# Designing a nanobody against a TumE family protein from Halorussus

The target's N-terminal methionine, the very first residue of the chain, lies inside the binding site. Chain ends are usually loose, yet here the binder has to hold one. Beside it runs a helix studded with acidic residues, and next to that are strands offering apolar side chains and a few arginines. The target is a toxin-antitoxin system protein of the TumE family, and the binder is a nanobody. Every structure and every ranking below was computed, and none was measured.

Target: MNLENNPRFEFRDGSFVEVSVTRVPESQIHDLGIKYSFQFVNPDGTPVLRYDNAHGVHERHEGDGDGAPIEYEGNVEAHLERFFDEVEELRR

Starting nanobody: QVQLQESGGGLVQAGGSLRLSCAASGSDVGNHMITWYRQAPGKQREWVATMTRSENKFYASSVEGRFTLSRDNAKNTVYLQMNSLKPEDTAVYYCNLWRDIIDYWGQGTQVTVSS

Backbone model:
């Protein structure tokens, strides 16, 4: 997943997925040493779905809403796959 | 050590077809996300298609409907079937495997589509 050079996965209708995964120092906020953000965005730039751990917990956001806790899939790769699975459901 | 080798590129006329292969060793293709990218001369590398471990498949707008991903776990290989090729599909095609937040790349295979 070439996140540094091509962070966007753009679909035919102009919607896209943007993925960011970064190694960071381990801390109470990022106890896994990883900071991630997965985002699915409408063609007009409005958000549809986001997974992130920016605030030290694994969160799922719908639209512009506040984050709700989400179970972490045990590793970031599996977590990204869950995100893509949900995107596929939303795109139907 | 994870190694990827792309093959199946070549010269083809517009409207023709090619099948690219990405053969892996050191990791199972069925356990990781596999992505195809391409890079034309003077352009940035662009996303082409992604297959997840559960075989969900996503395609860039420029190739959707013409390109198809598939996987053969017994051969540890992912395929990109490219149909209805256009001159703008001319590029070096790269396979990428993402494991433990590390990108593993092949060396690429050249696809040239003549008008």
């Amino acid at each position: 997943m070439n996140l540094e050079n091509n962070p966007r996965f753009e679909f035919r209708d102009g919607s896209f997925v943007e993925v960011s995964v970064t190694r960071v120092p381990e801390s109470q906020i990022h106890d896994l040493g990883i900071k991630y953000s997965f985002q699915f965005v409408n063609p007009d730039g409005t958000p549809v779905l986001r997974y992130d751990n920016a605030h030290g917990v694994h969160e799922r956001h719908e639209g512009d809403g506040d984050g709700a806790p989400i179970e972490y899939e045990g590793n970031v790769e599996a977590h990204l796959e869950r995100f893509f699975d949900e995107v596929e459901e939303l795109r139907r | 050590q994870v190694q990827l080798q792309e093959s199946g590129g070549g010269l083809v006329q517009a409207g023709g077809s090619l099948r690219l292969s990405c053969a892996a060793s050191g990791s199972d293709v069925g356990n990781h996300m596999i992505t195809w990218y391409r890079q034309a001369p003077g352009k940035q590398r662009e996303w082409v298609a992604t297959m997840t471990r559960s075989e969900n498949k996503f395609y860039a707008s420029s190739v959707e409907g013409r390109f198809t991903l598939s996987r053969d776990n017994a051969k540890n290989t992912v395929y990109l079937q490219m149909n209805s090729l256009k001159p703008e599909d001319t590029a070096v095609y790269y396979c990428n495997l993402w494991r433990d937040i590390i990108d593993y790349w092949g060396q690429g295979t050249q696809v040239t589509v003549s008008s």

Both chains are numbered sequentially from their first residue, so the nanobody numbers follow no antibody scheme. In the starting model, the binder's CDR2 lay along the target's acidic helix, while CDR3 reached Met1 and the strands.

## CDR2 on the helix, CDR3 on the strands and N-terminus

The first design changed Thr50 to Pro and Ser54 to Val, both in CDR2. The score showed no real change, so the parent stayed as it was. Ser54 had hydrogen-bonded to the target's Glu81 through both backbone and side chain, and Val54 held nothing steadily. Pro50 packed on the target's Phe9, where Thr50 had made only slight contact, and the binder's Trp47 picked up Met1, Pro7 and Arg8. New apolar contact may have offset the lost hydrogen bonds, but the pair cannot be separated.

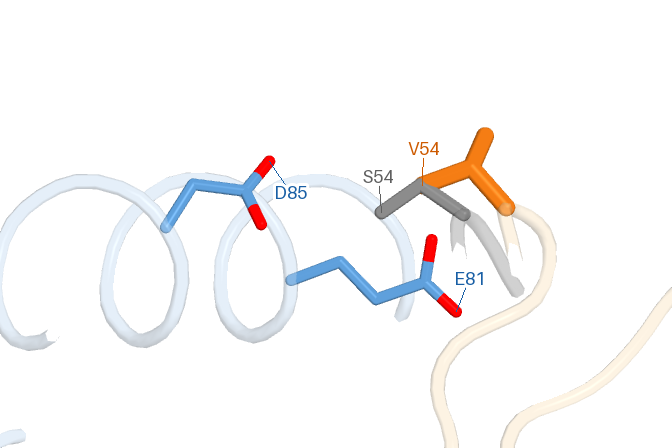
Ser54 to Val in CDR2, with target residues Glu81 and Asp85; the old side chain is gray, the new one orange and the target's residues blue. Each close-up shows one of several predicted models, with close polar atoms joined by dashes; only those that persist from model to model count as bonds in the text.

The next design changed Ile101 to Leu in CDR3. It was superior by the score and became the new parent. Ile101 had packed on the target's Val21 and Arg23; Leu101 packed on Arg23, Ile34 and Val76. The two side chains are equally apolar and equal in size, so the likely benefit is a shape that suits this patch better. The backbone hydrogen bond from the binder's Asp100 to Arg23 disappeared, evidently at no net cost.

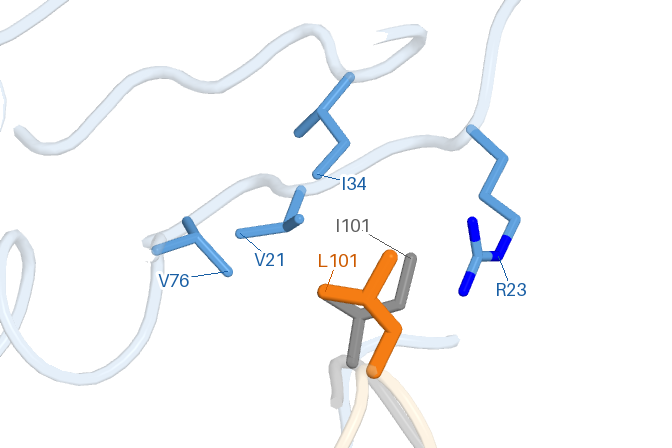
Ile101 to Leu in CDR3, with target residues Val21, Arg23, Ile34 and Val76.

Tyr59 to Met, in CDR2, was then combined with Asp103 to Leu, in CDR3. The result was a large predicted loss, and the parent was kept. Position 59 made only marginal contact with the target's Glu10 and Phe11 before and after. Asp103, by contrast, had used its side chain to hydrogen-bond to the backbone of Met1, Asn2 and Leu3, and Leu103 hardly met this segment. The binder's Tyr37 also lost its hydrogen bond to the Met1 backbone. The loosened hold on the N-terminus probably matters, though the two changes came together.

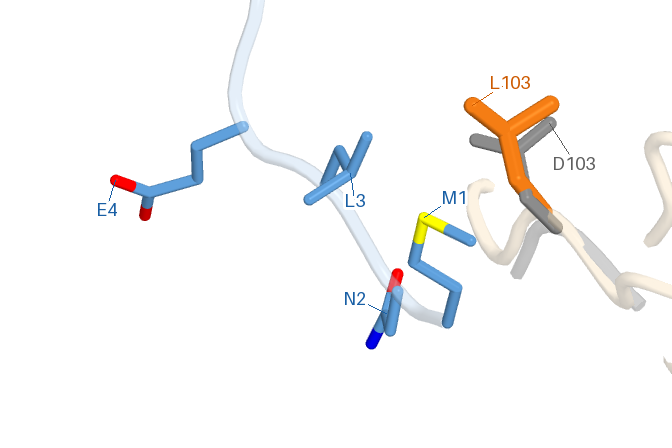
Asp103 to Leu in CDR3, with target residues Met1, Asn2, Leu3 and Glu4.

## The acidic helix and the N-terminal backbone

Arg53 to Phe and Phe58 to Ile, both in CDR2, made up the next design. Predicted binding was far weaker, and neither change was kept. In the parent, Arg53 formed a salt bridge with the target's Glu81, and Phe58 packed on Phe11, Phe84 and Glu88. The model could not place the new complex with confidence, so there are no contacts from which to explain the drop. The swap did remove a positive charge facing an acid and an aromatic ring from an apolar spot.

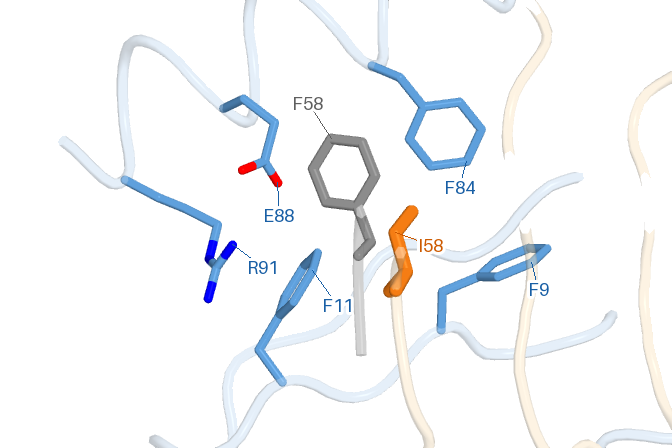
Phe58 to Ile in CDR2, with target residues Phe9, Phe11, Phe84, Glu88 and Arg91.

Asp103 to Thr was tried alone. It was inferior by a wide margin, so Asp103 stayed. Thr103 lost the hydrogen bonds to the backbone of the target's first three residues and kept only a faint touch on Met1. The binder's Tyr37 again let go of Met1 and Asn2, while Thr52 gained a hydrogen bond to Glu81. Thr is polar but shorter than Asp and uncharged, and it apparently could not keep hold of the N-terminal segment.

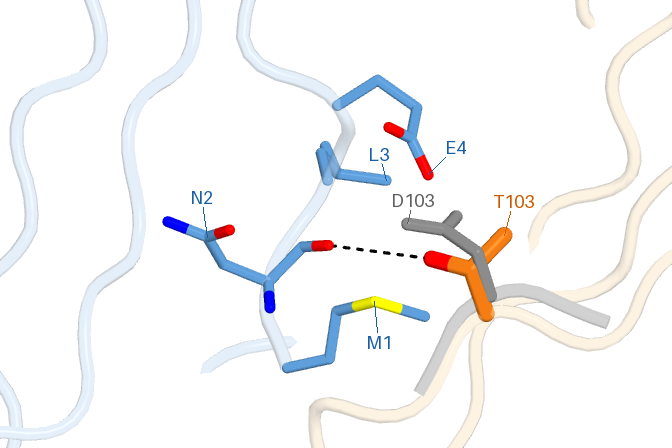
Asp103 to Thr in CDR3, with target residues Met1, Asn2, Leu3 and Glu4.

Arg53 to His was paired with Phe58 to Ile. This gave a predicted loss, plain rather than large, and the parent was unchanged. His53 still packed on and hydrogen-bonded to the target's Glu81, without the salt bridge. Ile58 kept all three of Phe58's partners, but the binder's Trp47 lost Phe11. Ile is smaller than Phe and has no ring, which may weaken the apolar contact even where the partners are the same.

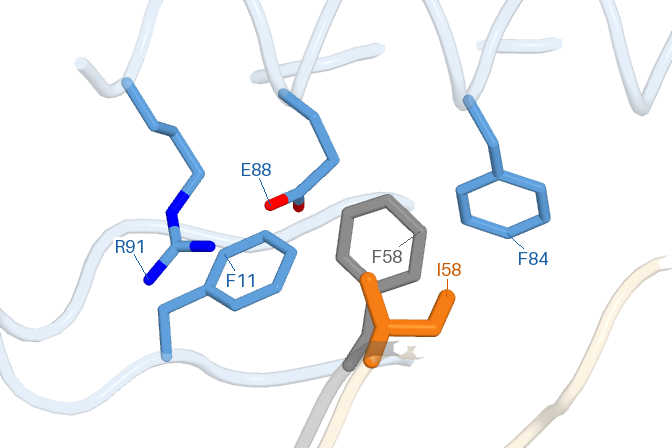
Phe58 to Ile in CDR2, with target residues Phe11, Phe84, Glu88 and Arg91.

The following design carried Arg53 to His by itself. It scored level with the parent, which was retained. His53 replaced the salt bridge to the target's Glu81 with hydrogen bonds from its backbone and side chain, and it still packed there. Polar contact seems able to stand in for the full charge pair. Since His53 alone cost nothing, the previous loss points to Ile58, at least when paired with His53.

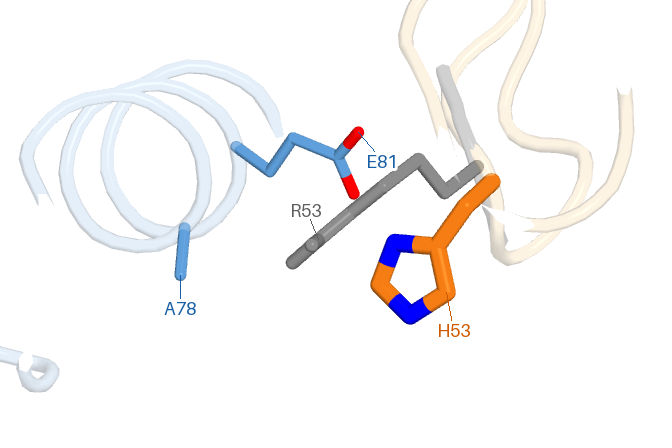
Arg53 to His in CDR2, with target residues Ala78 and Glu81.

Asn96 to Ala, at the start of CDR3, came next. Predicted binding was weaker, and Asn96 was kept. Its side chain had hydrogen-bonded to the backbone of the target's Met1, whereas Ala96 only grazed that residue. The binder's Tyr37 also stopped packing on Asn2. Ala has no polar group in its side chain, so the lost hydrogen bond is the likely reason.

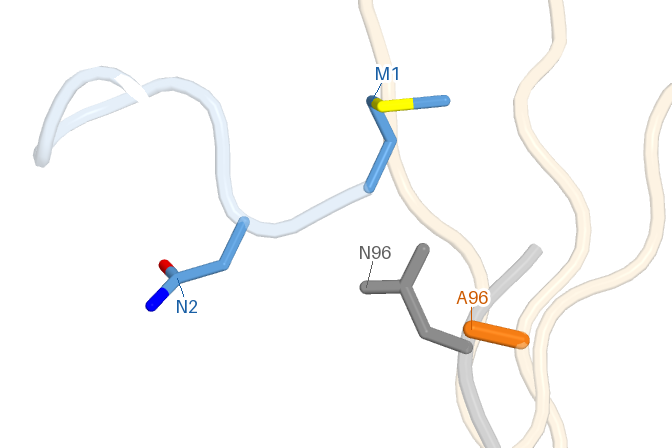
Asn96 to Ala in CDR3, with target residues Met1 and Asn2.

## The aromatic contacts around Met1

Thr35 to Phe, in CDR1, was joined with Trp98 to Phe, in CDR3. The design was superior by the score, and both changes passed into the new parent. Thr35 had hardly reached the target, while Phe35 packed on Met1 and Phe9. Phe98 kept Trp98's contacts with Met1, Leu3, Val76 and Glu77 but gave up Val21 and Leu80. The binder's Thr52 also gained a hydrogen bond to Asp85. The added apolar contact from Phe35 may have outweighed what the smaller ring at 98 lost, but neither change was tested alone.

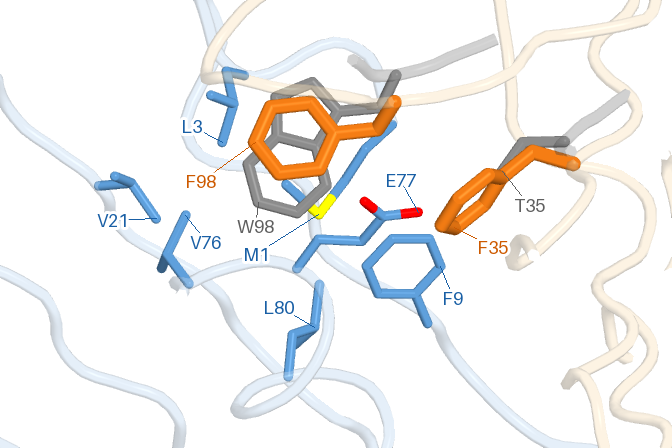
Trp98 to Phe and Thr35 to Phe, with target residues Met1, Leu3, Phe9, Val21, Val76, Glu77 and Leu80.

Starting from that parent, Phe35 to Ile was combined with Leu101 to Tyr. A large predicted loss followed, and the parent stood. Phe35 had packed on the target's Met1 and Phe9, and Leu101 on Arg23. No trustworthy placement came out of the model, so the contacts explain nothing here. It can only be said that one position lost its ring and the other took on a bulkier, partly polar side chain.

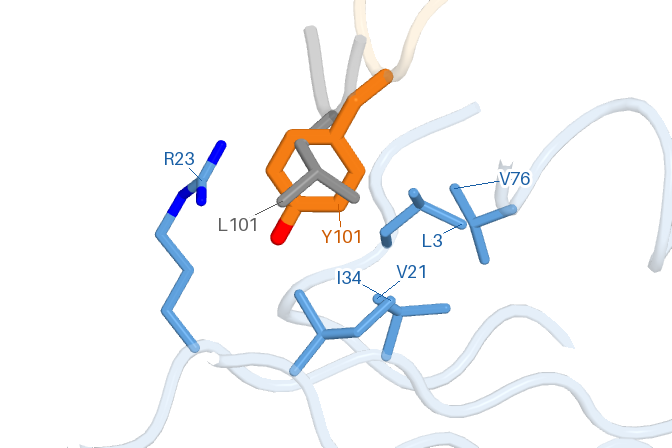
Leu101 to Tyr in CDR3, with target residues Leu3, Val21, Arg23, Ile34 and Val76.

Phe58 to Tyr and Asn96 to Val were then made together. The design was far inferior by the score and was set aside. Tyr58 kept the target's Phe11, Phe84 and Glu88 and even added a hydrogen bond to the backbone of Phe84. Val96 lost Asn96's hydrogen bond to the Met1 backbone, and the binder's Tyr37 lost its own bond there too. The weaker grip on Met1 fits the earlier result with Ala96, but the share owed to Tyr58 is unknown.

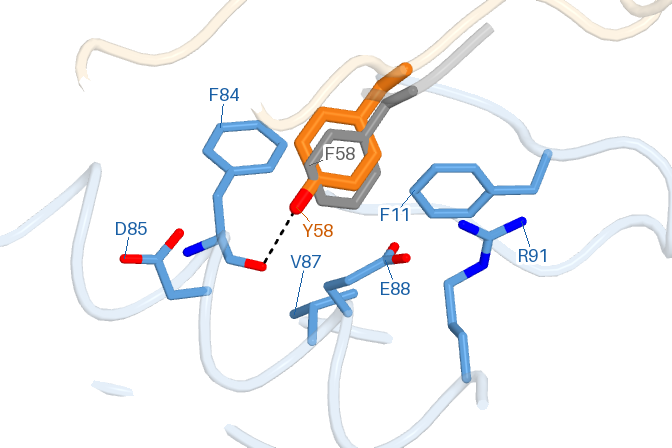
Phe58 to Tyr in CDR2, with target residues Phe11, Phe84, Asp85, Val87, Glu88 and Arg91.

Asn31 to Leu and Phe35 to Pro, both in CDR1, formed the next design. It brought a predicted loss, and the parent was kept. Leu31 made little more than a glancing contact with the target's Glu77. Pro35 still packed on Met1 but no longer on Phe9. Several binder residues rearranged around Met1: Met33, Thr50 and Asn96 gained contact, while Phe98 and Asp103 lost it. Pro is smaller than Phe and has no aromatic ring, which may explain part of the loss.

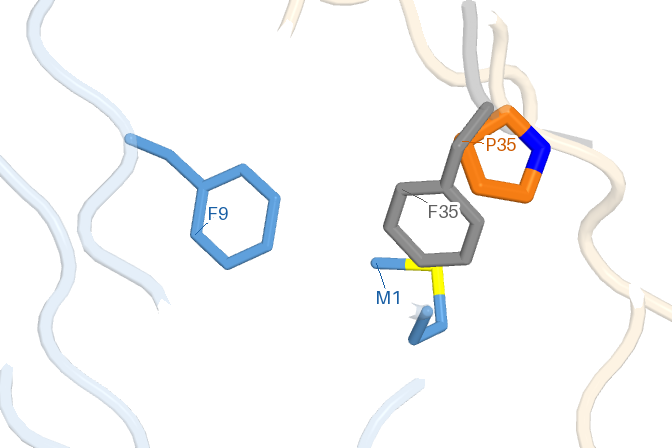
Phe35 to Pro in CDR1, with target residues Met1 and Phe9.

## The far end of the helix and the strand patch

Thr50 to Tyr was paired with Asn56 to Gly, both in CDR2. Predicted binding was weaker, so the parent remained. Tyr50 gained packing on the target's Phe84. Gly56, with no side chain, lost the hydrogen bond to Asp85 and most of the contact with Glu88, and the binder's Thr52 lost its bond to Asp85 as well. The missing polar contacts at Asp85 probably outweighed the new ring, though the two changes were not separated.

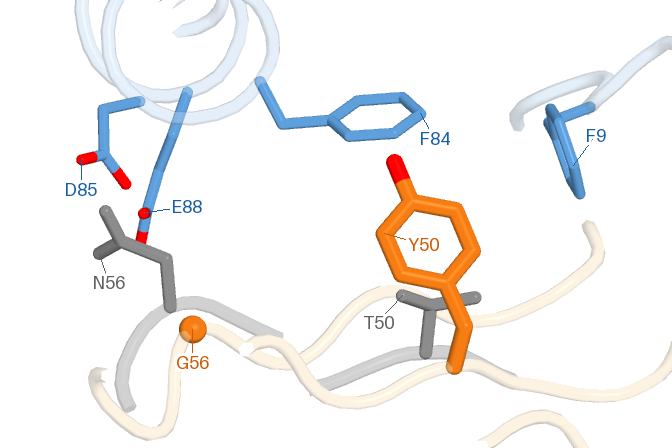
Asn56 to Gly and Thr50 to Tyr in CDR2, with target residues Phe9, Phe84, Asp85 and Glu88.

Leu101 to Glu was made alone. The predicted loss was large, and Leu101 stayed. On paper the contacts look good: Glu101 formed a salt bridge with the target's Arg23 and packed on Ile34 and Val76. The likely problem is a charged group set against apolar side chains, a cost that the salt bridge did not repay.

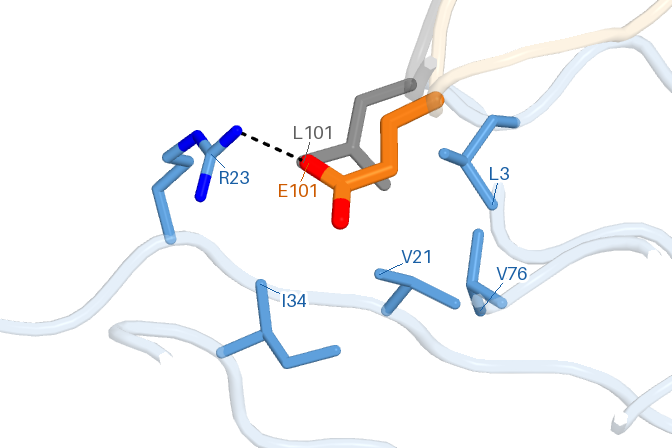
Leu101 to Glu in CDR3, with target residues Leu3, Val21, Arg23, Ile34 and Val76.

His32 to Arg, in CDR1, came together with Arg53 to Ser, in CDR2. This design was superior by the score, and both changes were carried forward as the parent. His32 had no steady partner in the previous parent, while Arg32 formed a salt bridge with the target's Glu77. Ser53 gave up the salt bridge to Glu81 but hydrogen-bonded to it through backbone and side chain. The binder's Asn56 gained a hydrogen bond to Arg92, and Leu101 moved from Arg23 to Ile34. A new pairing of opposite charges at Glu77 is a plausible source of the gain, with Ser53's share unresolved.

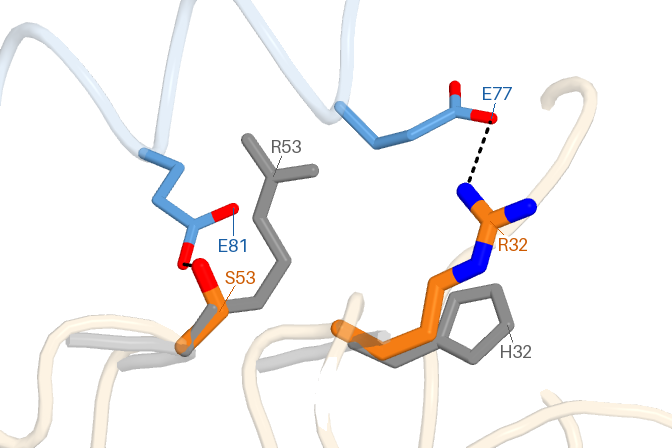
Arg53 to Ser and His32 to Arg, with target residues Glu77 and Glu81.

Phe58 to Leu and Leu101 to Lys were tried on this parent. Predicted binding became much weaker, and neither change was kept. Leu58 held the target's Phe11 and Phe84 but lost Glu88. Lys101 lost Ile34, and its backbone hydrogen-bonded to Arg23. Elsewhere, the binder's Glu64 lost its salt bridge with Arg12. Placing a positive Lys near a positive Arg is one likely penalty, but the smaller side chain at 58 may also have contributed.

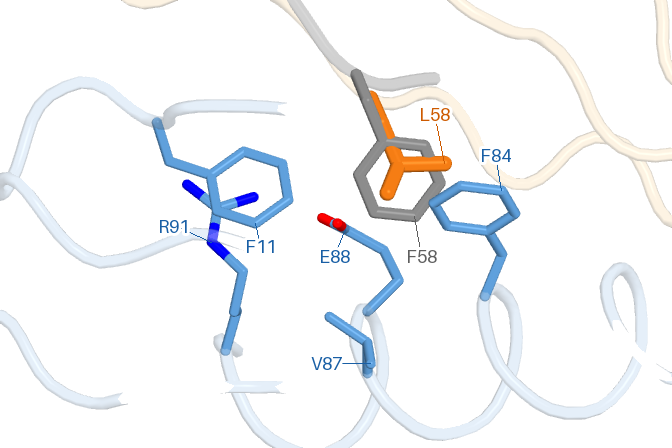
Phe58 to Leu in CDR2, with target residues Phe11, Phe84, Val87, Glu88 and Arg91.

Phe35 to Tyr was then combined with Asp103 to Ile. The score barely distinguished this design from the parent, which was kept. Tyr35 packed on the target's Met1 and Phe9 just as Phe35 had. Ile103 lost Asp103's hydrogen bonds to the backbone of Met1, Asn2 and Leu3 but packed on all three. Unlike Leu103 and Thr103, it kept real contact with the N-terminal segment, which may be why little was lost.

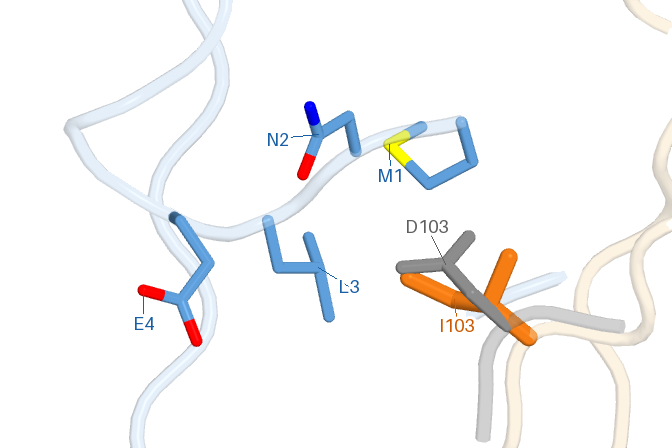
Asp103 to Ile in CDR3, with target residues Met1, Asn2, Leu3 and Glu4.

## The whole interface

The best design overall was therefore the parent that carried Arg32, Phe35, Ser53, Phe98 and Leu101. It ranked far above the starting nanobody, and the model placed it with confidence.

Final nanobody: QVQLQESGGGLVQAGGSLRLSCAASGSDVGNRMIFWYRQAPGKQREWVATMTSSENKFYASSVEGRFTLSRDNAKNTVYLQMNSLKPEDTAVYYCNLFRDLIDYWGQGTQVTVSS

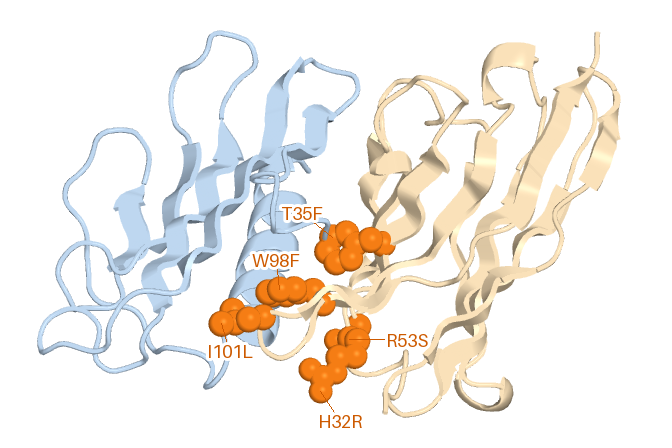
The whole final complex, with the target pale blue, the binder pale orange and the side chains that differ from the start shown as orange spheres.

## What this target wants from a binder

The predictions favor a firm hold on the target's N-terminus. Asn96 is the best-supported choice for hydrogen bonding to the Met1 backbone, since Ala alone was worse. Asp103 reaches the backbone of the first three residues, and Thr alone was much worse. Ile103 broke even only alongside Tyr35 in a later parent. At position 35, an aromatic ring over Met1 and Phe9 is favored, while Ile and Pro appeared only in losing pairs. Phe98 arrived with Phe35, so its own value is unknown.

Against the strand patch of Arg23, Ile34 and Val76, position 101 wants an apolar side chain, and Leu outranked Ile directly. Glu there is best avoided; Lys and Tyr also fared badly, though in company.

Along the acidic helix, Phe58 is favored against Phe11, Phe84 and Glu88. Every replacement lost, always beside another change, with Ile the clearest case. Position 53 is more forgiving as long as it stays polar toward Glu81: His was neutral, and Ser was part of a gain. Arg32 opposite Glu77 looks useful but came with Ser53. Keeping Asn56 near Asp85 also seems wise, though Gly was tested only beside Tyr50.